Biochemist: A phenylalanine sits on a strand at this site on 2-deoxy-D-gluconate 3-dehydrogenase. How does the minibinder approach it?

The target is MVPRRRGKIINFCSLLTFQGGLTVPAYAAAKGALGQLTKALSNEWSSANVQVNGIVPGYIATDMNERLLADPVRLRQISERIPAGRWGAPRDFAGPAVFLASAASQYVCGELLVVDGGWMGR

The starting binder is SPDVRLNDASLNPAEAEIFAEALKGLSFDEKEARLEEMFDESEDLSMKEFIAMQAFLVKVHRMVMEELNQ

The two are predicted to dock like this:
């Protein structure tokens, strides 16, 4: 990317990029570090026409996550707390990722785009 | 197509290398199938959560490449 003076890097962060969470301090530290690295690499590479940005997903609905949780009360409690009223699906992130990967985002540098159905803004 | 990378960092580089090697050279369909196997084989909840995120990212990545390659 940098030698060619073009490229798009999109880091998938977490709500834990901004929030400490519970029971997962190492994961929260990693995601916090990824947020800072996004900004640092943007500072280093923006002049070389490489955009470095991140997406911060909220709660994601996948078959695997549903099997892991296996708790309909907790699933409902989380869904009710999301302002959009549902969990995110892969399609909810494809559009934001395409925007950050395209020519439409040439002046978006070091941004952490929150895609969480409104969760963090509560 | 422009050079595009979708990343998910891990604090454990050894685990990241294992996943990268396991998925190396696979199509999107093959990646999803392999991650389903790895999910079912794992007994560790933290590892299952990480695998679930990787499978999600494969689905997003496929959609992005389809859109950018039209």
């Amino acid at each position: 990317m940098v030698p060619r003076r073009r490229g798009k890097i999109i880091n998938f962060c977490s709500l834990l990029t901004f929030q400490g969470g519970l029971t997962v301090p190492a994961y929260a530290a990693a995601k916090g570090a990824l947020g800072q690295l996004t900004k640092a690499l943007s500072n280093e590479w923006s002049s070389a026409n490489v955009q470095v940005n991140g997406i911060v997903p909220g709660y994601i609905a996948t078959d695997m996550n549903e099997r892991l949780l296996a708790d309909p009360v907790r699933l409902r409690q989380i869904s009710e707390r999301i302002p959009a009223g549902r969990w995110g699906a892969p399609r909810d992130f494809a559009g934001p990722a395409v925007f950050l990967a395209s020519a439409a985002s040439q002046y978006v540098c070091g941004e952490l785009l929150v895609v969480d159905g409104g969760w963090m803004g509560r | 197509s422009p050079d595009v990378r979708l990343n998910d960092a891990s604090l454990n580089p050894a685990e990241a290398e294992i996943f990268a090697e396991a998925l190396k050279g696979l199509s999107f369909d093959e990646k999803e199938a392999r991650l389903e196997e790895m999910f079912d084989e794992s007994e560790d909840l933290s590892m299952k959560e990480f695998i679930a995120m990787q499978a999600f990212l494969v689905k997003v990545h496929r959609m992005v490449m389809e859109e950018l390659n039209q």

Structural biologist: A binder strand pairs with the target's Lys8, Ile10 and that phenylalanine, Phe12, while two binder helices cover neighboring surface. All structures and binding outcomes here are computed, not measured.

Biochemist: Each step mutates the binder's parent sequence, the best so far. What about leucine 35 to valine with aspartate 40 to isoleucine?

Structural biologist: Predicted affinity falls sharply. Asp40 formed a salt bridge with target Arg67, which isoleucine cannot do, while Leu35 only grazed the target. The variant cannot be placed reliably, so the cause is uncertain.

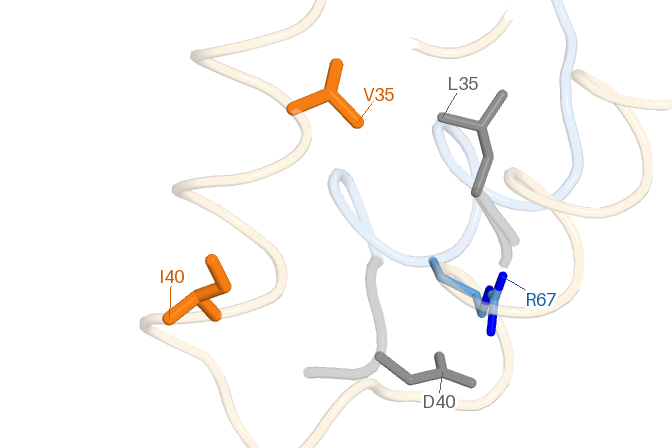
Aspartate 40 to isoleucine and leucine 35 to valine, overlaid on the earlier pose near Arg67, with old side chains gray, new ones orange and target residues blue. Only one of the repeated predictions is pictured each time, with dashes for its possible hydrogen bonds; the text counts only contacts that most of the models share.

Biochemist: Leucine 11 to alanine and glutamate 67 to threonine?

Structural biologist: Predicted binding is about unchanged, so the parent stays. Alanine keeps target Ala26 but loses Ala30, and threonine still touches target Val98. Neither long side chain seems essential.

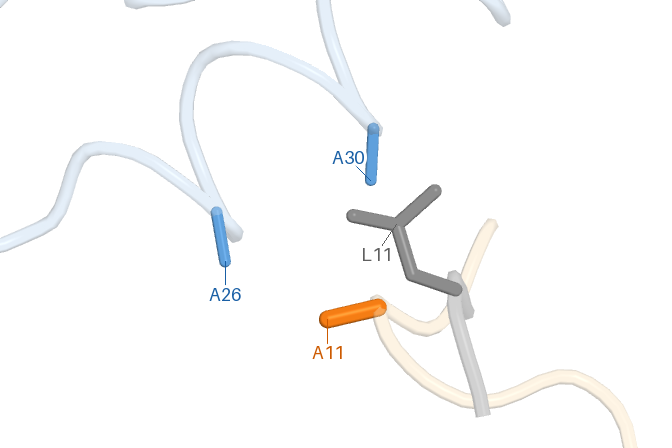
Leucine 11 to alanine, with target Ala26 and Ala30.

Biochemist: Valine 4 to serine, plus phenylalanine 39 to glutamine?

Structural biologist: The modelled interaction gets weaker. Val4 rested on target Ala101, and Phe39 on target Met64, Arg67 and Leu68. Both polar replacements merely brush the surface, and the binder shifts.

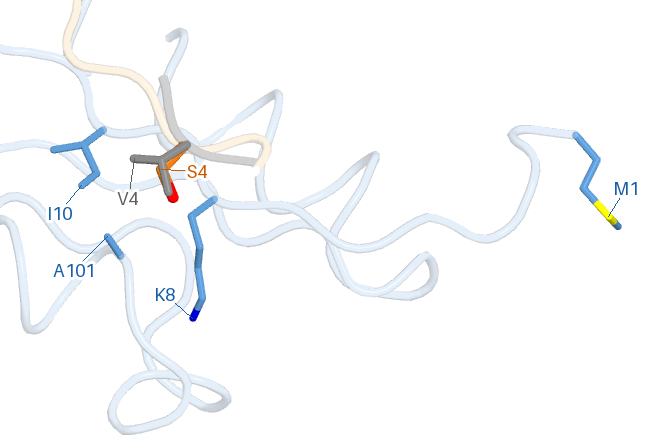
Valine 4 to serine, with target Lys8 and Ala101.

Biochemist: Phenylalanine 39 to methionine, with methionine 53 to isoleucine?

Structural biologist: Predicted affinity holds about level, and the parent stays. Met39 loses the ring's contacts, and Ile53 leaves target Ile60, just grazing Thr62. Binder Leu45 and Lys48 now reach target Met64, perhaps compensating.

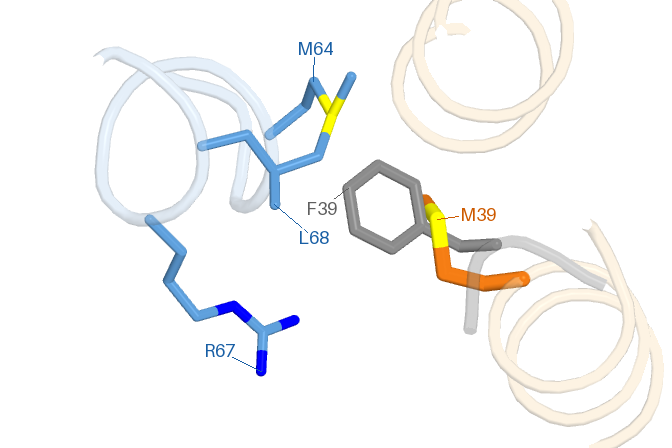
Phenylalanine 39 to methionine, with target Met64, Arg67 and Leu68.

Biochemist: Arginine 5 to alanine and methionine 53 to phenylalanine?

Structural biologist: The calculation favors this pair, which enters the parent sequence. Ala5 preserves the backbone hydrogen bonds to target Lys8 and Ile10. Phe53 keeps target Ile60 and adds Phe12. That aromatic packing plausibly helps, though removing a positive charge near Lys8 might too.

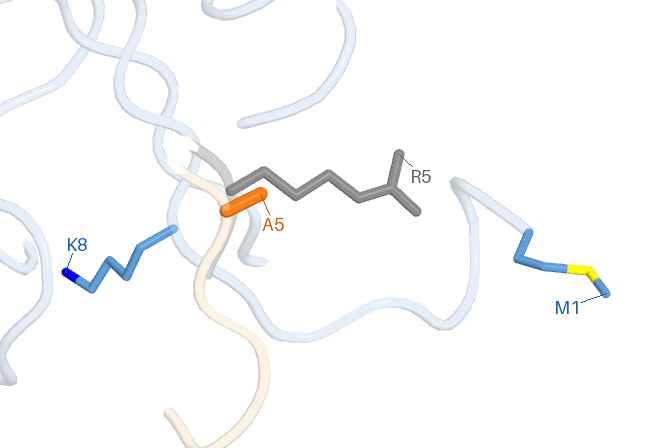
Arginine 5 to alanine, with target Met1 and Lys8.

Biochemist: Phenylalanine 53 to arginine, and valine 64 to glutamine?

Structural biologist: Predicted affinity drops steeply. Arg53 trades packing on target Phe12 and Ile60 for a probably repulsive position near Lys31. Gln64 retains target Ala97 and Val98 and adds a hydrogen bond to Ala97's backbone, but brings a polar group onto a nonpolar patch.

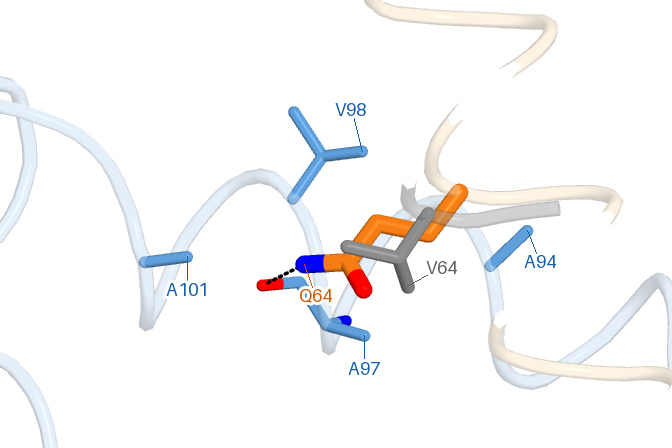
Valine 64 to glutamine, with target Ala97 and Val98.

Biochemist: Asparagine 7 to isoleucine with phenylalanine 50 to aspartate?

Structural biologist: The modelled interaction gets much stronger, and both mutations join the parent sequence. Ile7 gives up asparagine's hydrogen bond to target Asn11 but keeps the backbone pairing with Ile10 and Phe12, and binder Asp3 gains a salt bridge to target Arg4. Isoleucine's preference for strands may help. Position 50 has no lasting target contact either way, yet its contribution cannot be excluded.

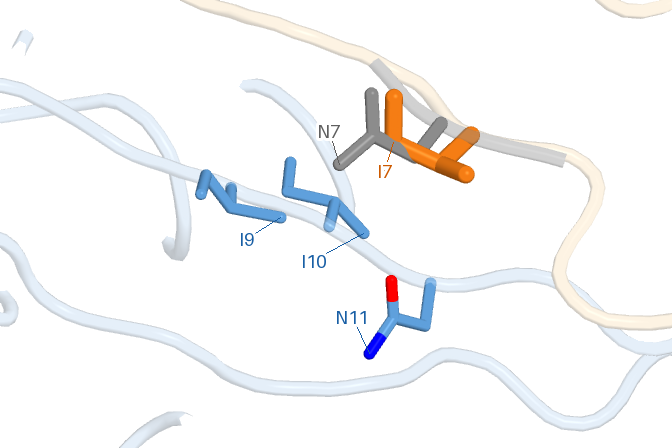
Asparagine 7 to isoleucine, with target Ile9, Ile10 and Asn11.

Biochemist: Aspartate 3 to isoleucine and leucine 68 to methionine?

Structural biologist: These are predicted to weaken binding. Ile3 keeps the backbone bond to target Lys8 but forfeits the Arg4 salt bridge, a plausible cost. Met68 moves from target Ala101 and Ser102 to Val98 and Ala101.

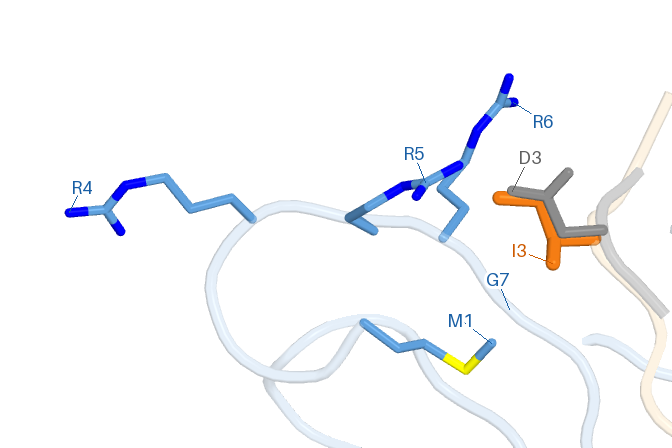
Aspartate 3 to isoleucine, with target Met1 and Arg4.

Biochemist: Alanine 5 to glutamate, plus valine 64 to serine?

Structural biologist: Predicted affinity falls. Glu5 maintains the strand pairing without gaining a salt bridge. Serine scarcely reaches target Ala97 and Val98, which valine covered, so lost nonpolar packing may contribute.

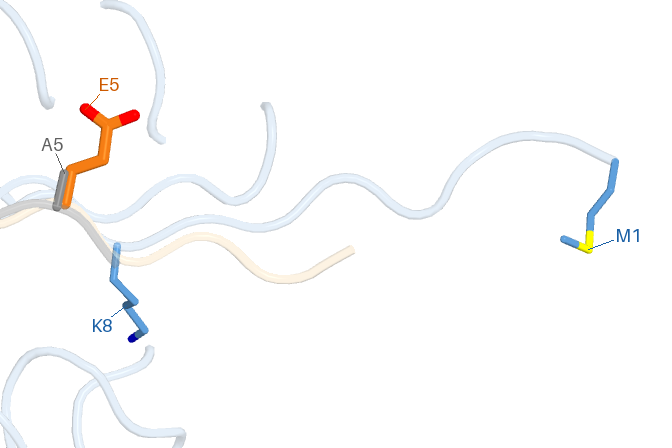
Alanine 5 to glutamate, with target Met1 and Lys8.

Biochemist: Leucine 57 to phenylalanine with methionine 63 to serine?

Structural biologist: The calculation strongly disfavors them. Position 57 still meets target Phe12, but binder Phe56 loses it. Met63 lay across target Pro90, Arg91 and Ala94, whereas the short serine only skims Ala94.

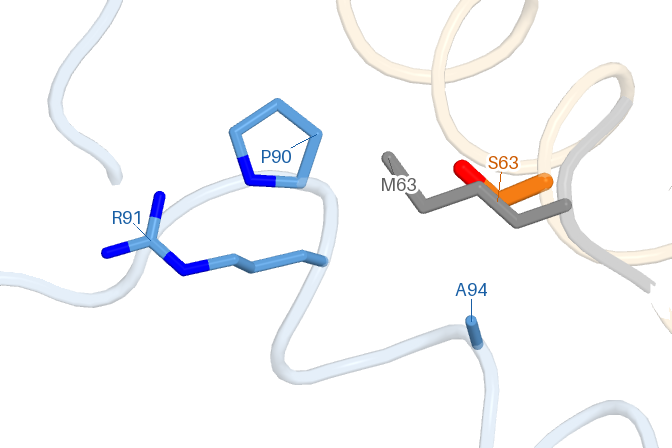
Methionine 63 to serine, with target Pro90, Arg91 and Ala94.

Biochemist: Aspartate 3 to tyrosine and phenylalanine 39 to asparagine?

Structural biologist: The modelled interaction becomes far weaker. Tyr3 adds a backbone bond to target Arg6 but loses the Arg4 salt bridge. Asn39 leaves the target Met64 patch, and binder Glu36 loses its salt bridge to target Arg67. Two charge pairs disappear together.

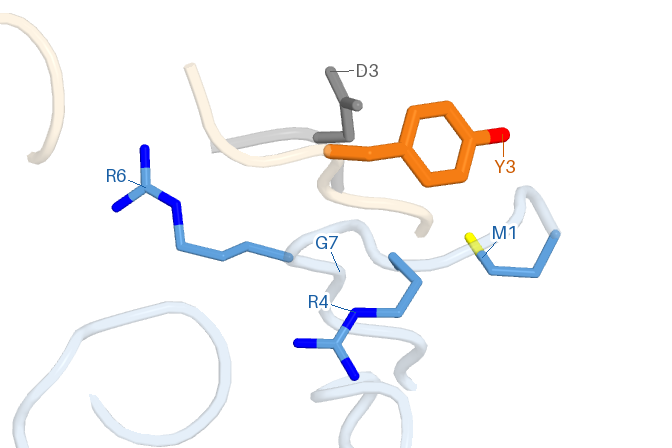
Aspartate 3 to tyrosine, with target Arg4 and Arg6.

Biochemist: Leucine 57 to phenylalanine again, now with leucine 68 to phenylalanine?

Structural biologist: Predicted binding weakens. Both rings keep the leucines' target partners, Phe12 for position 57 and Ala101 and Ser102 for 68. Binder Phe56 again loses Phe12, suggesting that a ring at 57 crowds it.

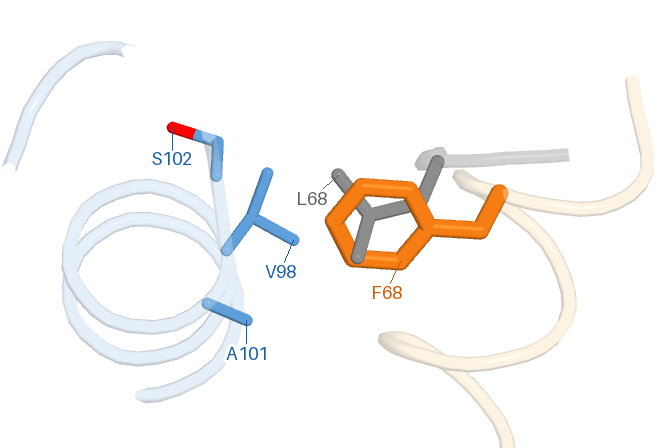
Leucine 68 to phenylalanine, with target Ala101 and Ser102.

Biochemist: Isoleucine 7 to phenylalanine, and alanine 9 to proline?

Structural biologist: Predicted affinity falls a long way. Phe7 stays paired and adds target Ile9. Pro9 touches target Leu34 but, lacking an amide hydrogen, loses alanine's backbone bond to Phe12, which may fray the pairing.

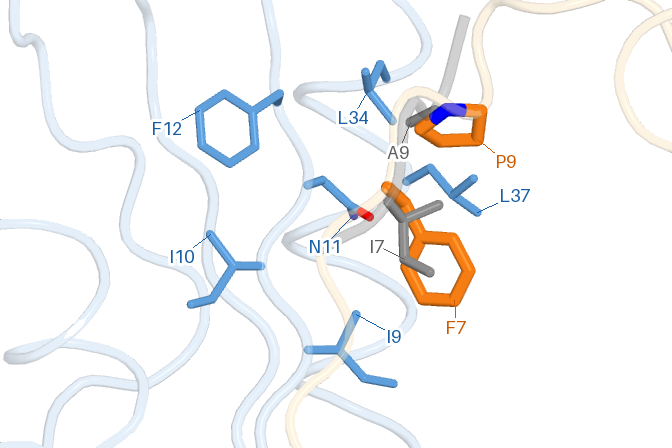
Isoleucine 7 to phenylalanine and alanine 9 to proline, with target Ile9, Phe12 and Leu34.

Biochemist: Leucine 57 to methionine with glutamate 67 to lysine?

Structural biologist: The calculation disfavors this step. The new residues still touch target Phe12 and Val98 respectively, so their own contacts don't explain it. Elsewhere, binder Asp8 loses its hydrogen bond to target Ser14.

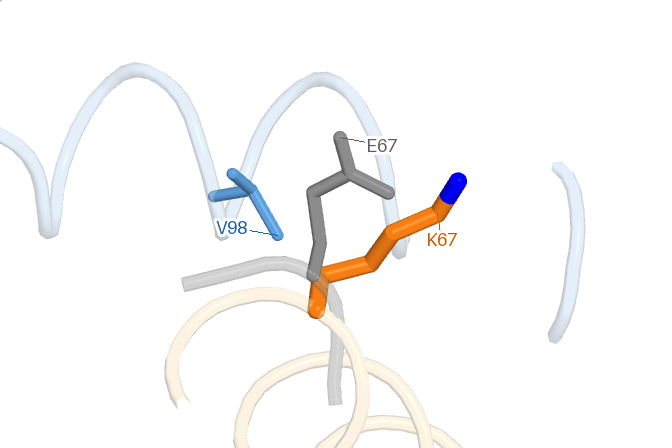
Glutamate 67 to lysine, with target Val98.

Biochemist: Alanine 5 to proline and phenylalanine 39 to leucine?

Structural biologist: They are predicted to weaken binding greatly. Pro5 keeps the backbone bond to target Ile10 but cannot donate one to Lys8. Leu39 retains only target Met64, and binder Asp3's salt bridge disappears.

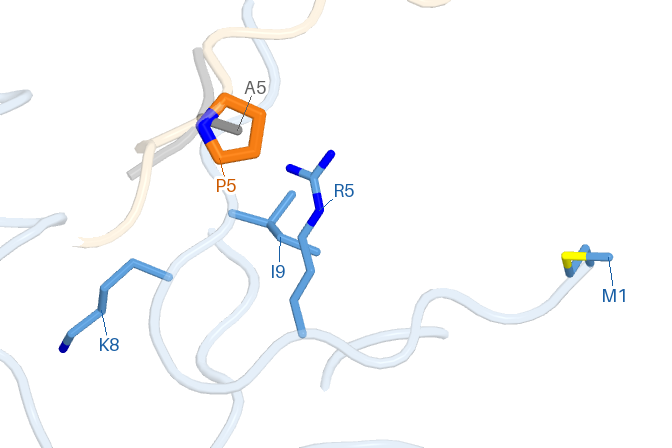
Alanine 5 to proline, with target Lys8 and Ile9.

Biochemist: Alanine 5 to aspartate, with valine 64 to leucine?

Structural biologist: The modelled interaction gets much weaker. Both keep their predecessors' contacts, although binder Asp3 loses target Arg4. Aspartate suits strands poorly and leucine may fit less snugly, but the contacts don't settle it.

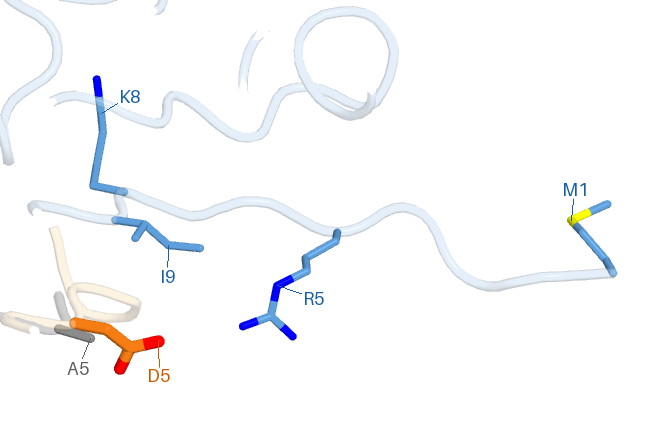
Alanine 5 to aspartate, with target Lys8 and Ile9.

Biochemist: Aspartate 8 to tyrosine and serine 10 to phenylalanine?

Structural biologist: Predicted affinity plunges. Both small polar residues hydrogen-bonded to target Ser14, and neither ring finds a stable partner. Binder Ala9 also loses its backbone bond to target Phe12, so this end of the strand seems to loosen.

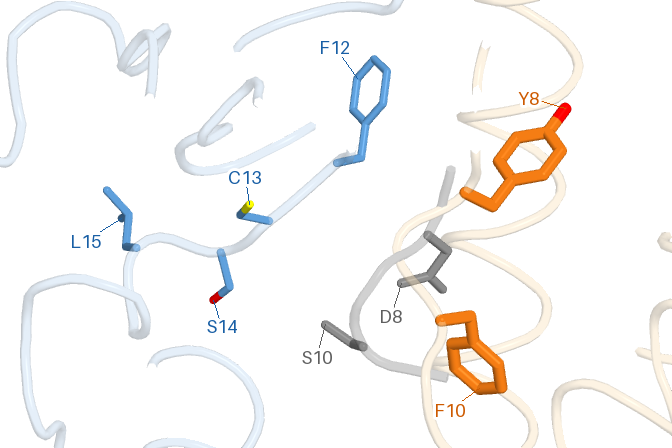
Aspartate 8 to tyrosine and serine 10 to phenylalanine, with target Phe12 and Ser14.

Biochemist: Isoleucine 7 to threonine, plus phenylalanine 53 to threonine?

Structural biologist: This step is heavily disfavored by the calculation. Thr7 stays paired and restores a hydrogen bond to target Asn11. Thr53, however, abandons target Phe12, Cys13, Ser14 and Pro57, all touched by the parent's ring, which likely costs considerable packing.

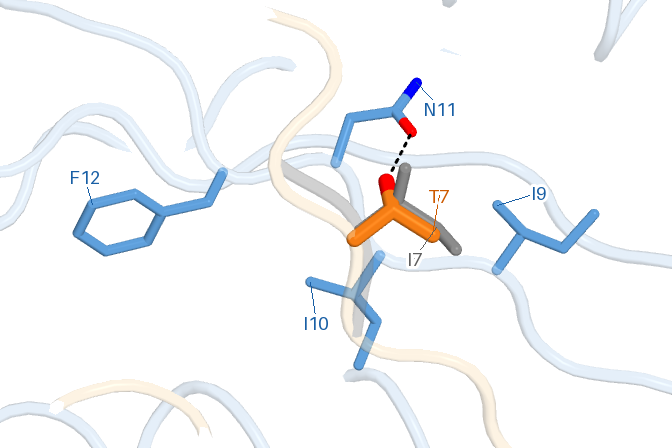
Isoleucine 7 to threonine, with target Ile10, Asn11 and Phe12.

Biochemist: Which design comes out best overall?

Structural biologist: The one carrying arginine 5 to alanine, asparagine 7 to isoleucine, phenylalanine 50 to aspartate and methionine 53 to phenylalanine. It is predicted to bind far more strongly than the start, with a confidently modelled interface.

Its sequence is SPDVALIDASLNPAEAEIFAEALKGLSFDEKEARLEEMFDESEDLSMKEDIAFQAFLVKVHRMVMEELNQ

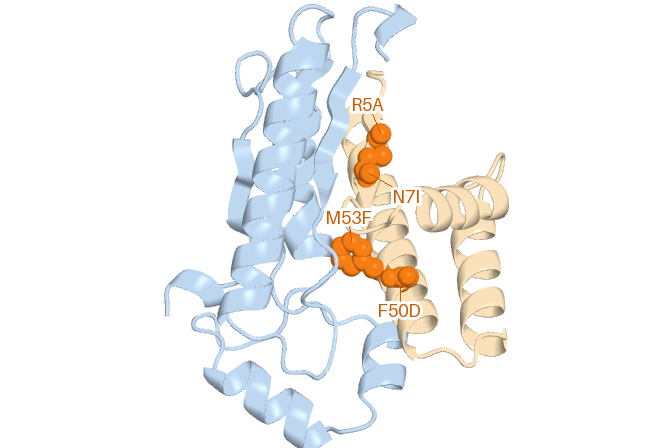
The final complex, with the target pale blue, the binder pale orange and the changed side chains as orange spheres.

Biochemist: So what does this target want from a binder?

Structural biologist: The predictions favor an unbroken strand paired with target Lys8, Ile10 and Phe12, with binder Ala5 and Ile7 along it. Polar anchors flank it: binder Asp3 against target Arg4, and binder Asp8 and Ser10 against target Ser14.

They also favor nonpolar cover, with binder Phe53, Phe56 and Leu57 around target Phe12, and binder Met63 and Val64 along the target helix from Pro90 to Val98. Binder Glu36 and Asp40 complement target Arg67, beside binder Phe39, whose replacement by methionine was tolerated in one pairing.

They argue against proline at binder positions 5 and 9, acids at 5, rings at 8, 10 and 57, and polar residues at 53, 63 and 64. Because the mutations came in pairs, each single-position preference remains an inference.